# Minibinder variants against holo-[acyl-carrier-protein] synthase

The target was holo-[acyl-carrier-protein] synthase, the enzyme that attaches a phosphopantetheine arm to acyl carrier protein. The site lay mostly on a face of β-strands and their adjoining loops, where hydrophobic side chains sat among serines and a few charged residues.

Target sequence: MLTTGVDFVEIDRIASVLQRYGDRFLRRVFTPGEIAYCRGRAPNLAARFAAKEAVMKSLGTGFRGVGWRDVEVVRAPSGAPSPRLHGRARRRAERLGVTEIAISLSHSRDFAMVVAVASRPDTDESREAAAATLWGDDTAPRSG

Starting binder sequence: LKVEVDEPGVRRILRLIKKIGLEFGDVVAAVIERTLRKIEAEGHKEEAEIARRFIEMFRELFAQ

The 64-residue binder consisted of an N-terminal loop and three helices. Each step applied one or two mutations to the baseline, meaning the best design up to that point. However reasonable they seem, the structures and binding effects described here were computed, not measured. Target residues are labelled as such, and all others belong to the binder.

## The helices and the central strands

Step 1 introduced Phe54→Pro in helix 3, and predicted affinity decreased. Phe54 had rested against target Ser104, Ser106, Met113 and Val115, whereas the variant could not be placed reliably on the target. Proline removed a broad hydrophobic ring and, having no backbone NH, probably disturbed the helix too.

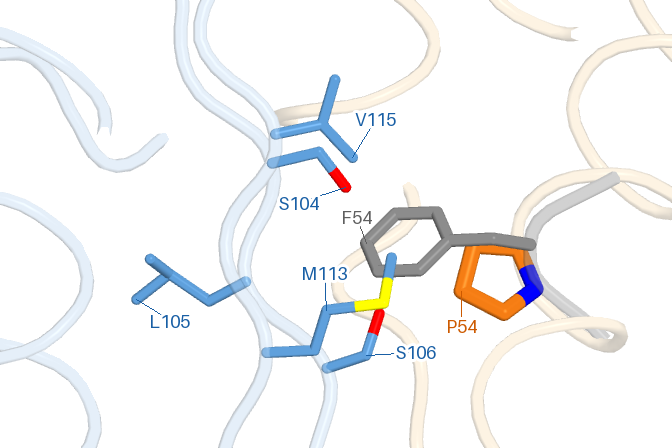
Phe54→Pro beside target Ser104, Ser106, Met113 and Val115, with the old side chain in gray, the new one in orange and target residues in blue. Here and below, any dashes link polar atoms that lie close in one sampled model; the description keeps to bonds found in a majority of the models.

Step 2 paired Ile32→Tyr in helix 2 with Ile50→Lys in helix 3, which decreased predicted affinity. Ile32 had touched target Val115, and Ile50 had sat among target Phe8, Ser108, Phe111 and Met113. No dependable model of the complex emerged. Burying a charge in that greasy patch could have been costly, as could crowding a ring into position 32.

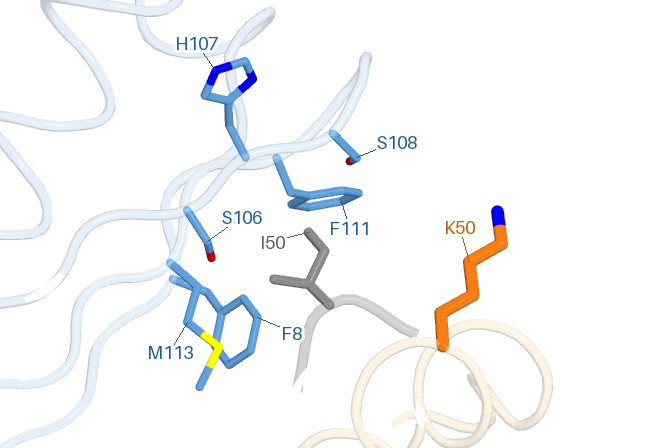
Ile50→Lys, overlaid on the baseline pose, near target Phe8, Ser108, Phe111 and Met113.

With Asp6→Leu in the loop and Ile13→Arg in helix 1, step 3 decreased predicted affinity. The Asp6 backbone had hydrogen-bonded to target Ser104 and Leu105, while Ile13 had covered target Ala102, Ile103, Val115 and Val117. The variant's placement was uncertain. Arginine seemed poorly suited to that nonpolar surface, although either mutation could have contributed.

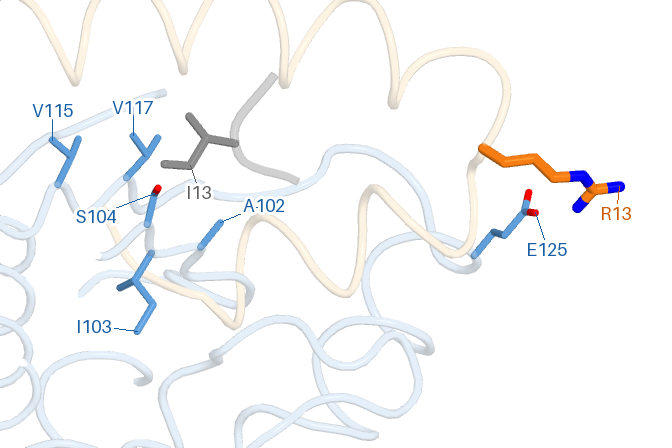
Ile13→Arg, overlaid on the baseline pose, near target Ala102, Ile103, Val115 and Val117.

Step 4 introduced Ile32→Leu in helix 2, and predicted affinity increased greatly. Both side chains met target Val115, so their contacts did not explain the gain. Leucine favors helices more than β-branched isoleucine does, and its shape may have fitted better. In the loop, Asp6 gained hydrogen bonds to target Leu105 and Ser106, while losing one to target Ser104 and its contact with target Pro81. This variant became the baseline.

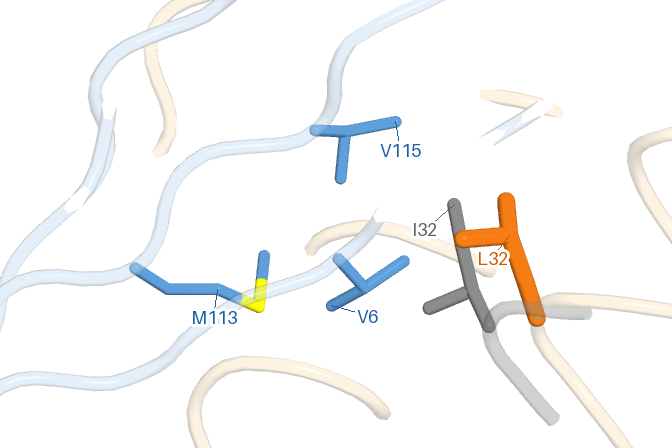
Ile32→Leu beside target Val6, Met113 and Val115.

Step 5 combined Phe24→Asn and Leu32→Pro, both in helix 2, and predicted affinity decreased sharply. Phe24 had lain against target Met1 and Leu2, and Leu32 against target Val115. The variant had no well-defined binding position. A mid-helix proline probably distorted the fold, and small, polar asparagine was an unlikely substitute for a ring.

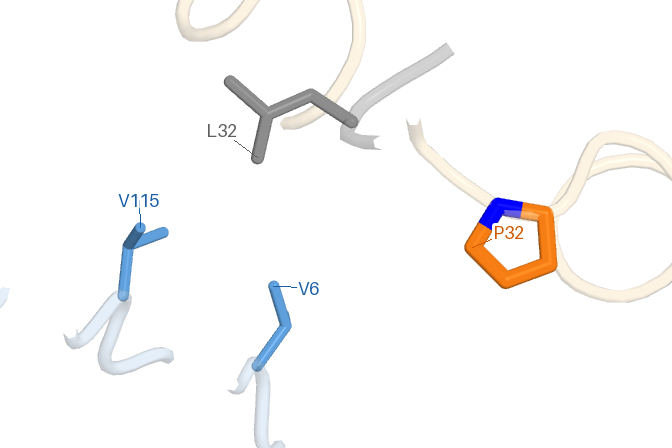
Leu32→Pro, overlaid on the baseline pose, near target Val6 and Val115.

## The binder's loop and helix 1

The loop mutations Val3→Ala and Val5→Trp, in step 6, produced a large decrease in predicted affinity. Position 3 only grazed the target with either side chain. Val5 had just brushed target Ser106, but tryptophan spread across target Ser104, Leu105, Ser106, Met113 and Val115, and Glu4 lost its backbone hydrogen bond with target His107. The bulky ring may have gained its contacts by pulling the loop out of alignment with the target strand.

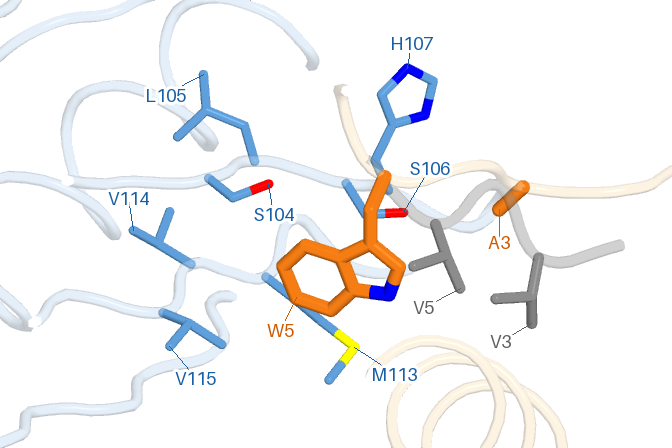
Val5→Trp and Val3→Ala beside target Ser104 through His107, Met113 and Val115.

In step 7, Ile13→Asn in helix 1 decreased predicted affinity steeply. The isoleucine had contacted target Ala102, Val115 and Val117, and without it the binder could not be positioned with confidence. Asparagine is similar in size, so the likely problem was a polar amide facing side chains that offered no hydrogen-bond partners.

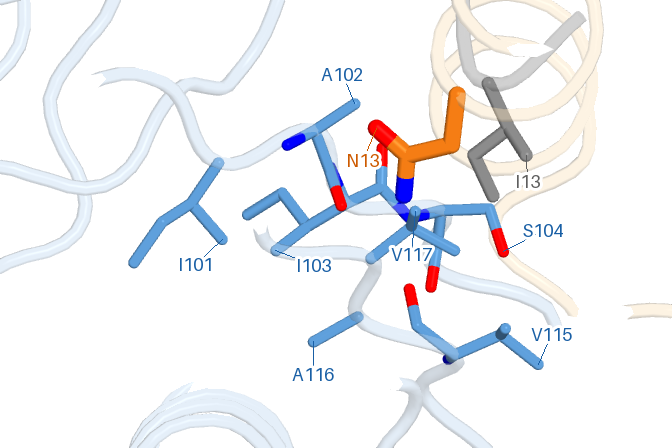
Ile13→Asn, overlaid on the baseline pose, near target Ala102, Val115 and Val117.

## The two ends of the site

Step 8 made Phe24→Met in helix 2, and predicted affinity decreased greatly. Methionine still reached target Leu2 but no longer target Met1, and Arg12 lost its hydrogen bond to the backbone of target Ile103. Hydrophobicity alone apparently did not suffice here, and a flat, rigid ring may have covered the target's N-terminus better than a flexible chain.

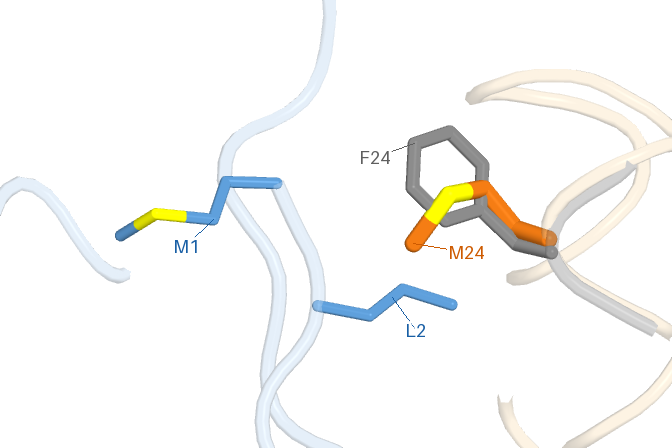
Phe24→Met beside target Met1 and Leu2.

Gly9→Leu and Ile20→Tyr, both in helix 1, brought a large decrease in predicted affinity in step 9. Gly9 had skimmed target Ile103 and Ser104, and Ile20 had leaned on target Ser119. No trustworthy arrangement was found for the variant. Both mutations added bulk, and either might have held the helix away from the strands.

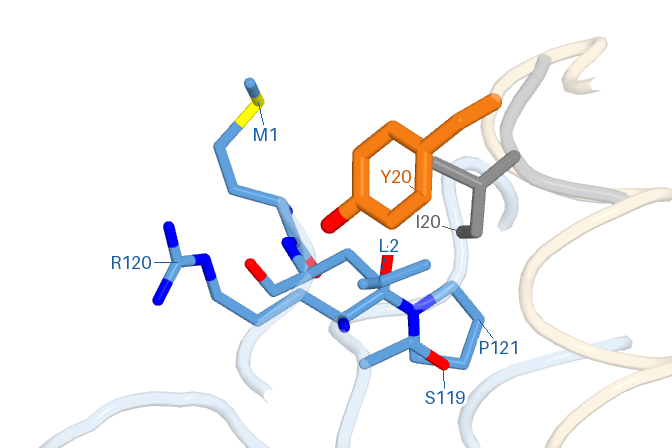
Ile20→Tyr, overlaid on the baseline pose, near target Met1, Leu2, Ser119 and Pro121.

Step 10 paired Glu4→Asp in the loop with Glu47→Gln in helix 3, and predicted affinity decreased. Aspartate kept the backbone pairing with target His107 but lost a further hydrogen bond to it. Gln47 lay against target Phe8 and Phe111, as glutamate had. The shorter reach of aspartate was a plausible cause, though it was not tested alone.

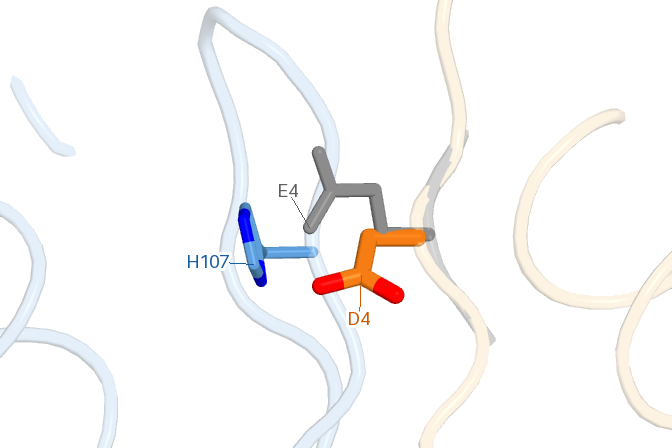
Glu4→Asp beside target His107.

Step 11 paired Phe24→Tyr in helix 2 with Ala51→Leu in helix 3, and predicted affinity increased. Tyrosine kept an aromatic ring on target Met1 and Leu2. Ala51 had scarcely reached target Phe8 and Met113, whereas leucine settled against both. Ile20 also gained contact with target Met1 and Pro121, and the Asp6 backbone regained its hydrogen bond to target Ser104. Filling a hydrophobic gap at position 51 may have helped, but the two effects were not separated. Both mutations joined Leu32 in the baseline.

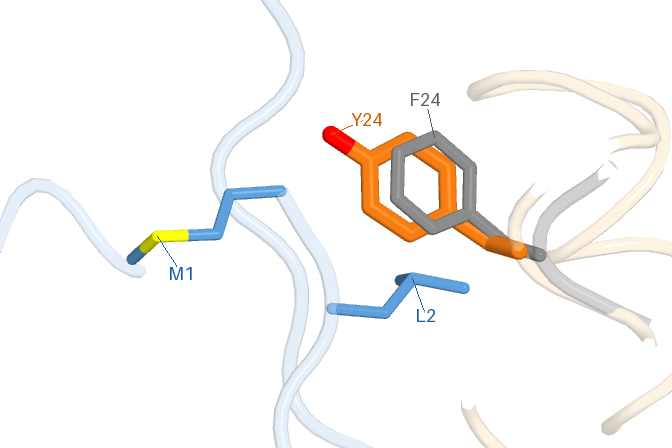
Phe24→Tyr beside target Met1 and Leu2.

## Helix 3 and the surrounding contacts

In step 12, Glu4→Leu in the loop and Glu46→Ile in helix 3 left predicted affinity about the same. Leu4 preserved the backbone hydrogen bond with target His107. Ile46 still touched target Asp110 and Phe111 but gave up hydrogen bonds to target Ser108 and the backbone of target Asp110. Removing a negative charge from beside that aspartate may have offset the loss. Neither mutation was kept.

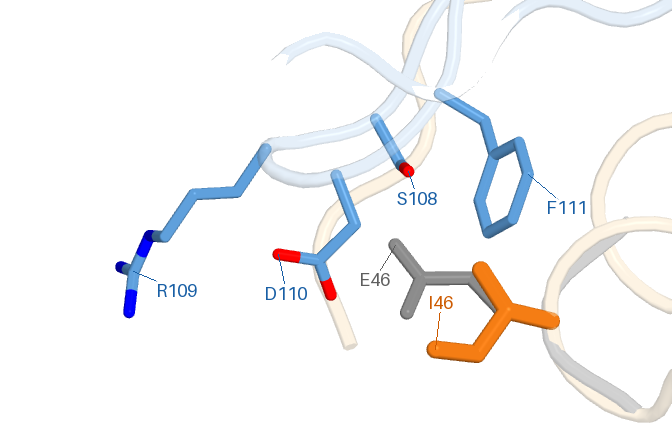
Glu46→Ile beside target Ser108, Arg109, Asp110 and Phe111.

Phe54→Ile in helix 3 decreased predicted affinity in step 13. Isoleucine stayed on target Met113 and Val115 but exchanged target Ser104 for Ser106. Hydrogen bonds from the Asp6 backbone to target Ser104 and from Arg12 to target Ile103 disappeared. Together with the proline result, this suggested that the broad ring filled the space better, perhaps also steadying nearby contacts.

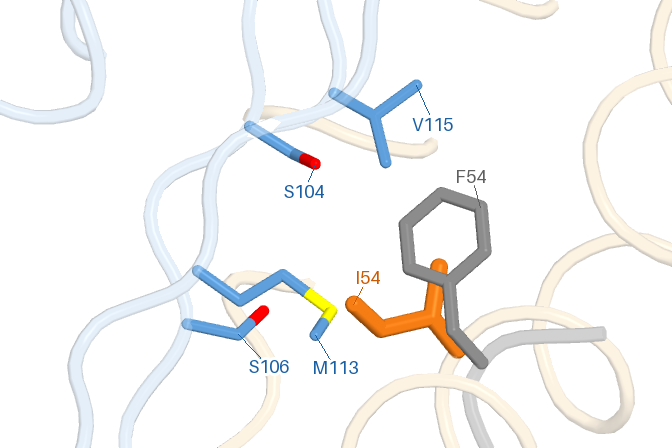
Phe54→Ile beside target Ser104, Ser106, Met113 and Val115.

Step 14 combined Leu16→Pro in helix 1 with Glu46→Leu in helix 3, and predicted affinity decreased. Leu16 had nestled among target Leu2, Glu100, Val117 and Ser119. Proline made only glancing contact, and the salt bridge between Lys19 and target Glu100 was lost. Leu46 touched target Asp110 and Phe111, much as the tolerated isoleucine had, making proline the likelier cause.

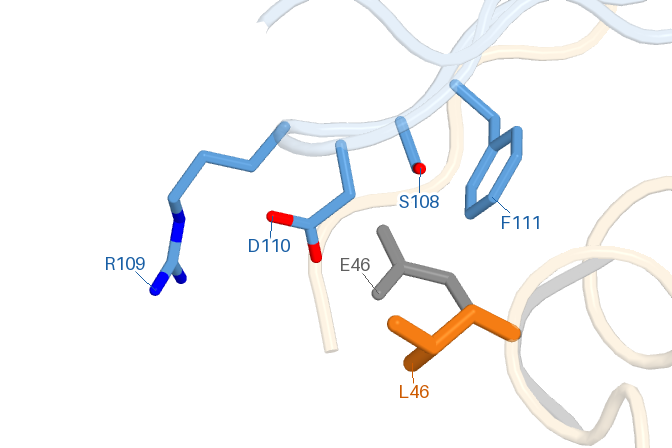
Glu46→Leu beside target Ser108, Arg109, Asp110 and Phe111.

After Leu1→Pro in the loop and Glu47→Gln in helix 3, in step 15, predicted affinity was essentially unchanged. Position 1 had no lasting contact with the target in either form, and Gln47 remained against target Phe8 and Phe111. This tolerance of glutamine pointed to Asp4 as the probable liability in step 10. The baseline stayed as it was.

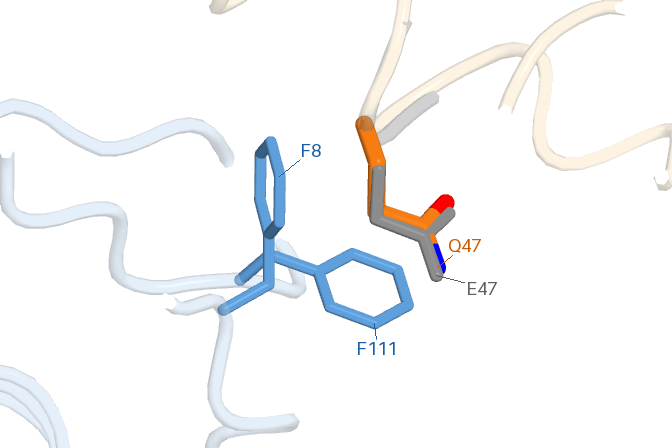
Glu47→Gln beside target Phe8 and Phe111.

Step 16 introduced Val5→Ile in the loop and Glu47→Lys in helix 3, and predicted affinity held roughly steady. Ile5, like valine, only brushed target Ser106. Lys47 met target Phe8 and Phe111 despite the reversed charge, suggesting that this contact relied on the side chain's hydrocarbon portion. Neither mutation was carried forward.

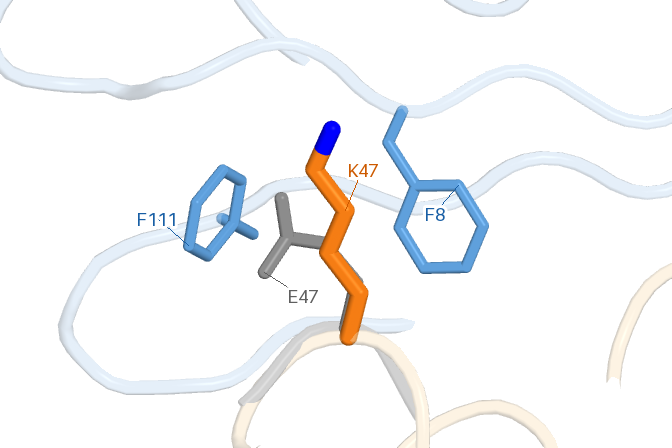
Glu47→Lys beside target Phe8 and Phe111.

## The strand beside the binder's loop

In step 17, Asp6→Ala in the loop and Val31→Ile in helix 2 decreased predicted affinity. Asp6 had used its side chain and backbone to form hydrogen bonds along target Ser104, Leu105 and Ser106, which alanine hardly touched. Position 31 contacted target Thr4 either way. The missing polar network was the more evident explanation, although the extra bulk at position 31 could not be excluded.

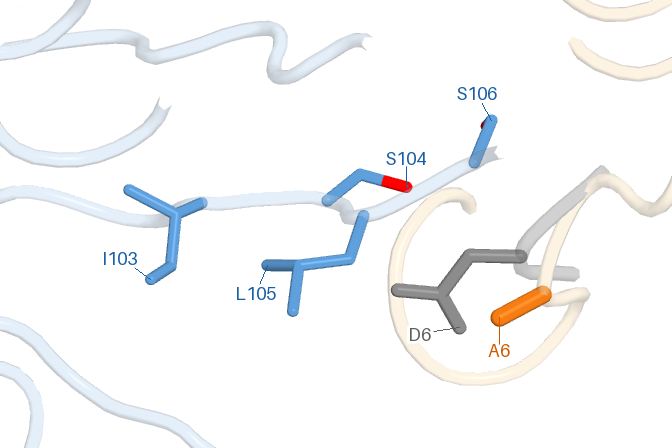
Asp6→Ala beside target Ile103, Ser104, Leu105 and Ser106.

## The whole interface

The best design came from step 11 and carried Phe24→Tyr, Ile32→Leu and Ala51→Leu. Its modelled interface was well defined, and its predicted affinity was far higher than that of the starting binder.

Final binder sequence: LKVEVDEPGVRRILRLIKKIGLEYGDVVAAVLERTLRKIEAEGHKEEAEILRRFIEMFRELFAQ

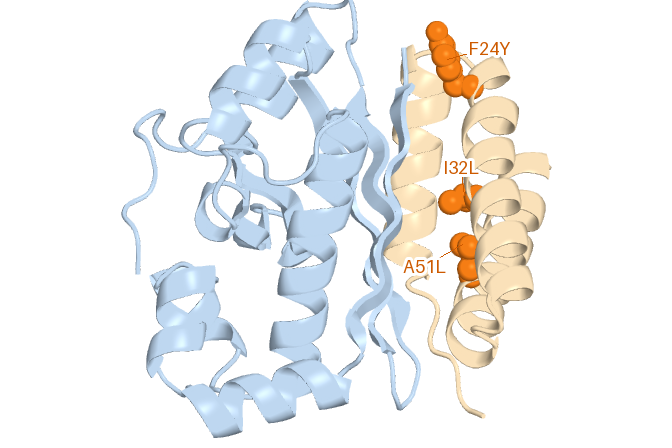
The final complex, with the target in pale blue, the binder in pale orange and the side chains that differ from the start as orange spheres.

The predictions favored a binder that covered the target's strands with well-fitted hydrophobic side chains. Ile13, Leu32 and aromatic Phe54 gathered around target Val115, and an aromatic ring at position 24 covered target Met1 and Leu2. Single mutations supported each of these choices. Paired mutations gave less direct support to Leu16 and Ile20 near target Ser119, and to Ile50 and Leu51 near target Met113.

Along target Ser104 through His107, the predictions favored a hydrogen-bonded loop with aspartate at position 6 and a modest side chain at position 5. Positions 46 and 47 tolerated changes of charge. The changes to avoid, judging by predicted affinity, were prolines within helices, polar or charged groups on the hydrophobic face, loss of the rings at positions 24 and 54, and bulky additions where the loop and helix 1 already ran close to the target.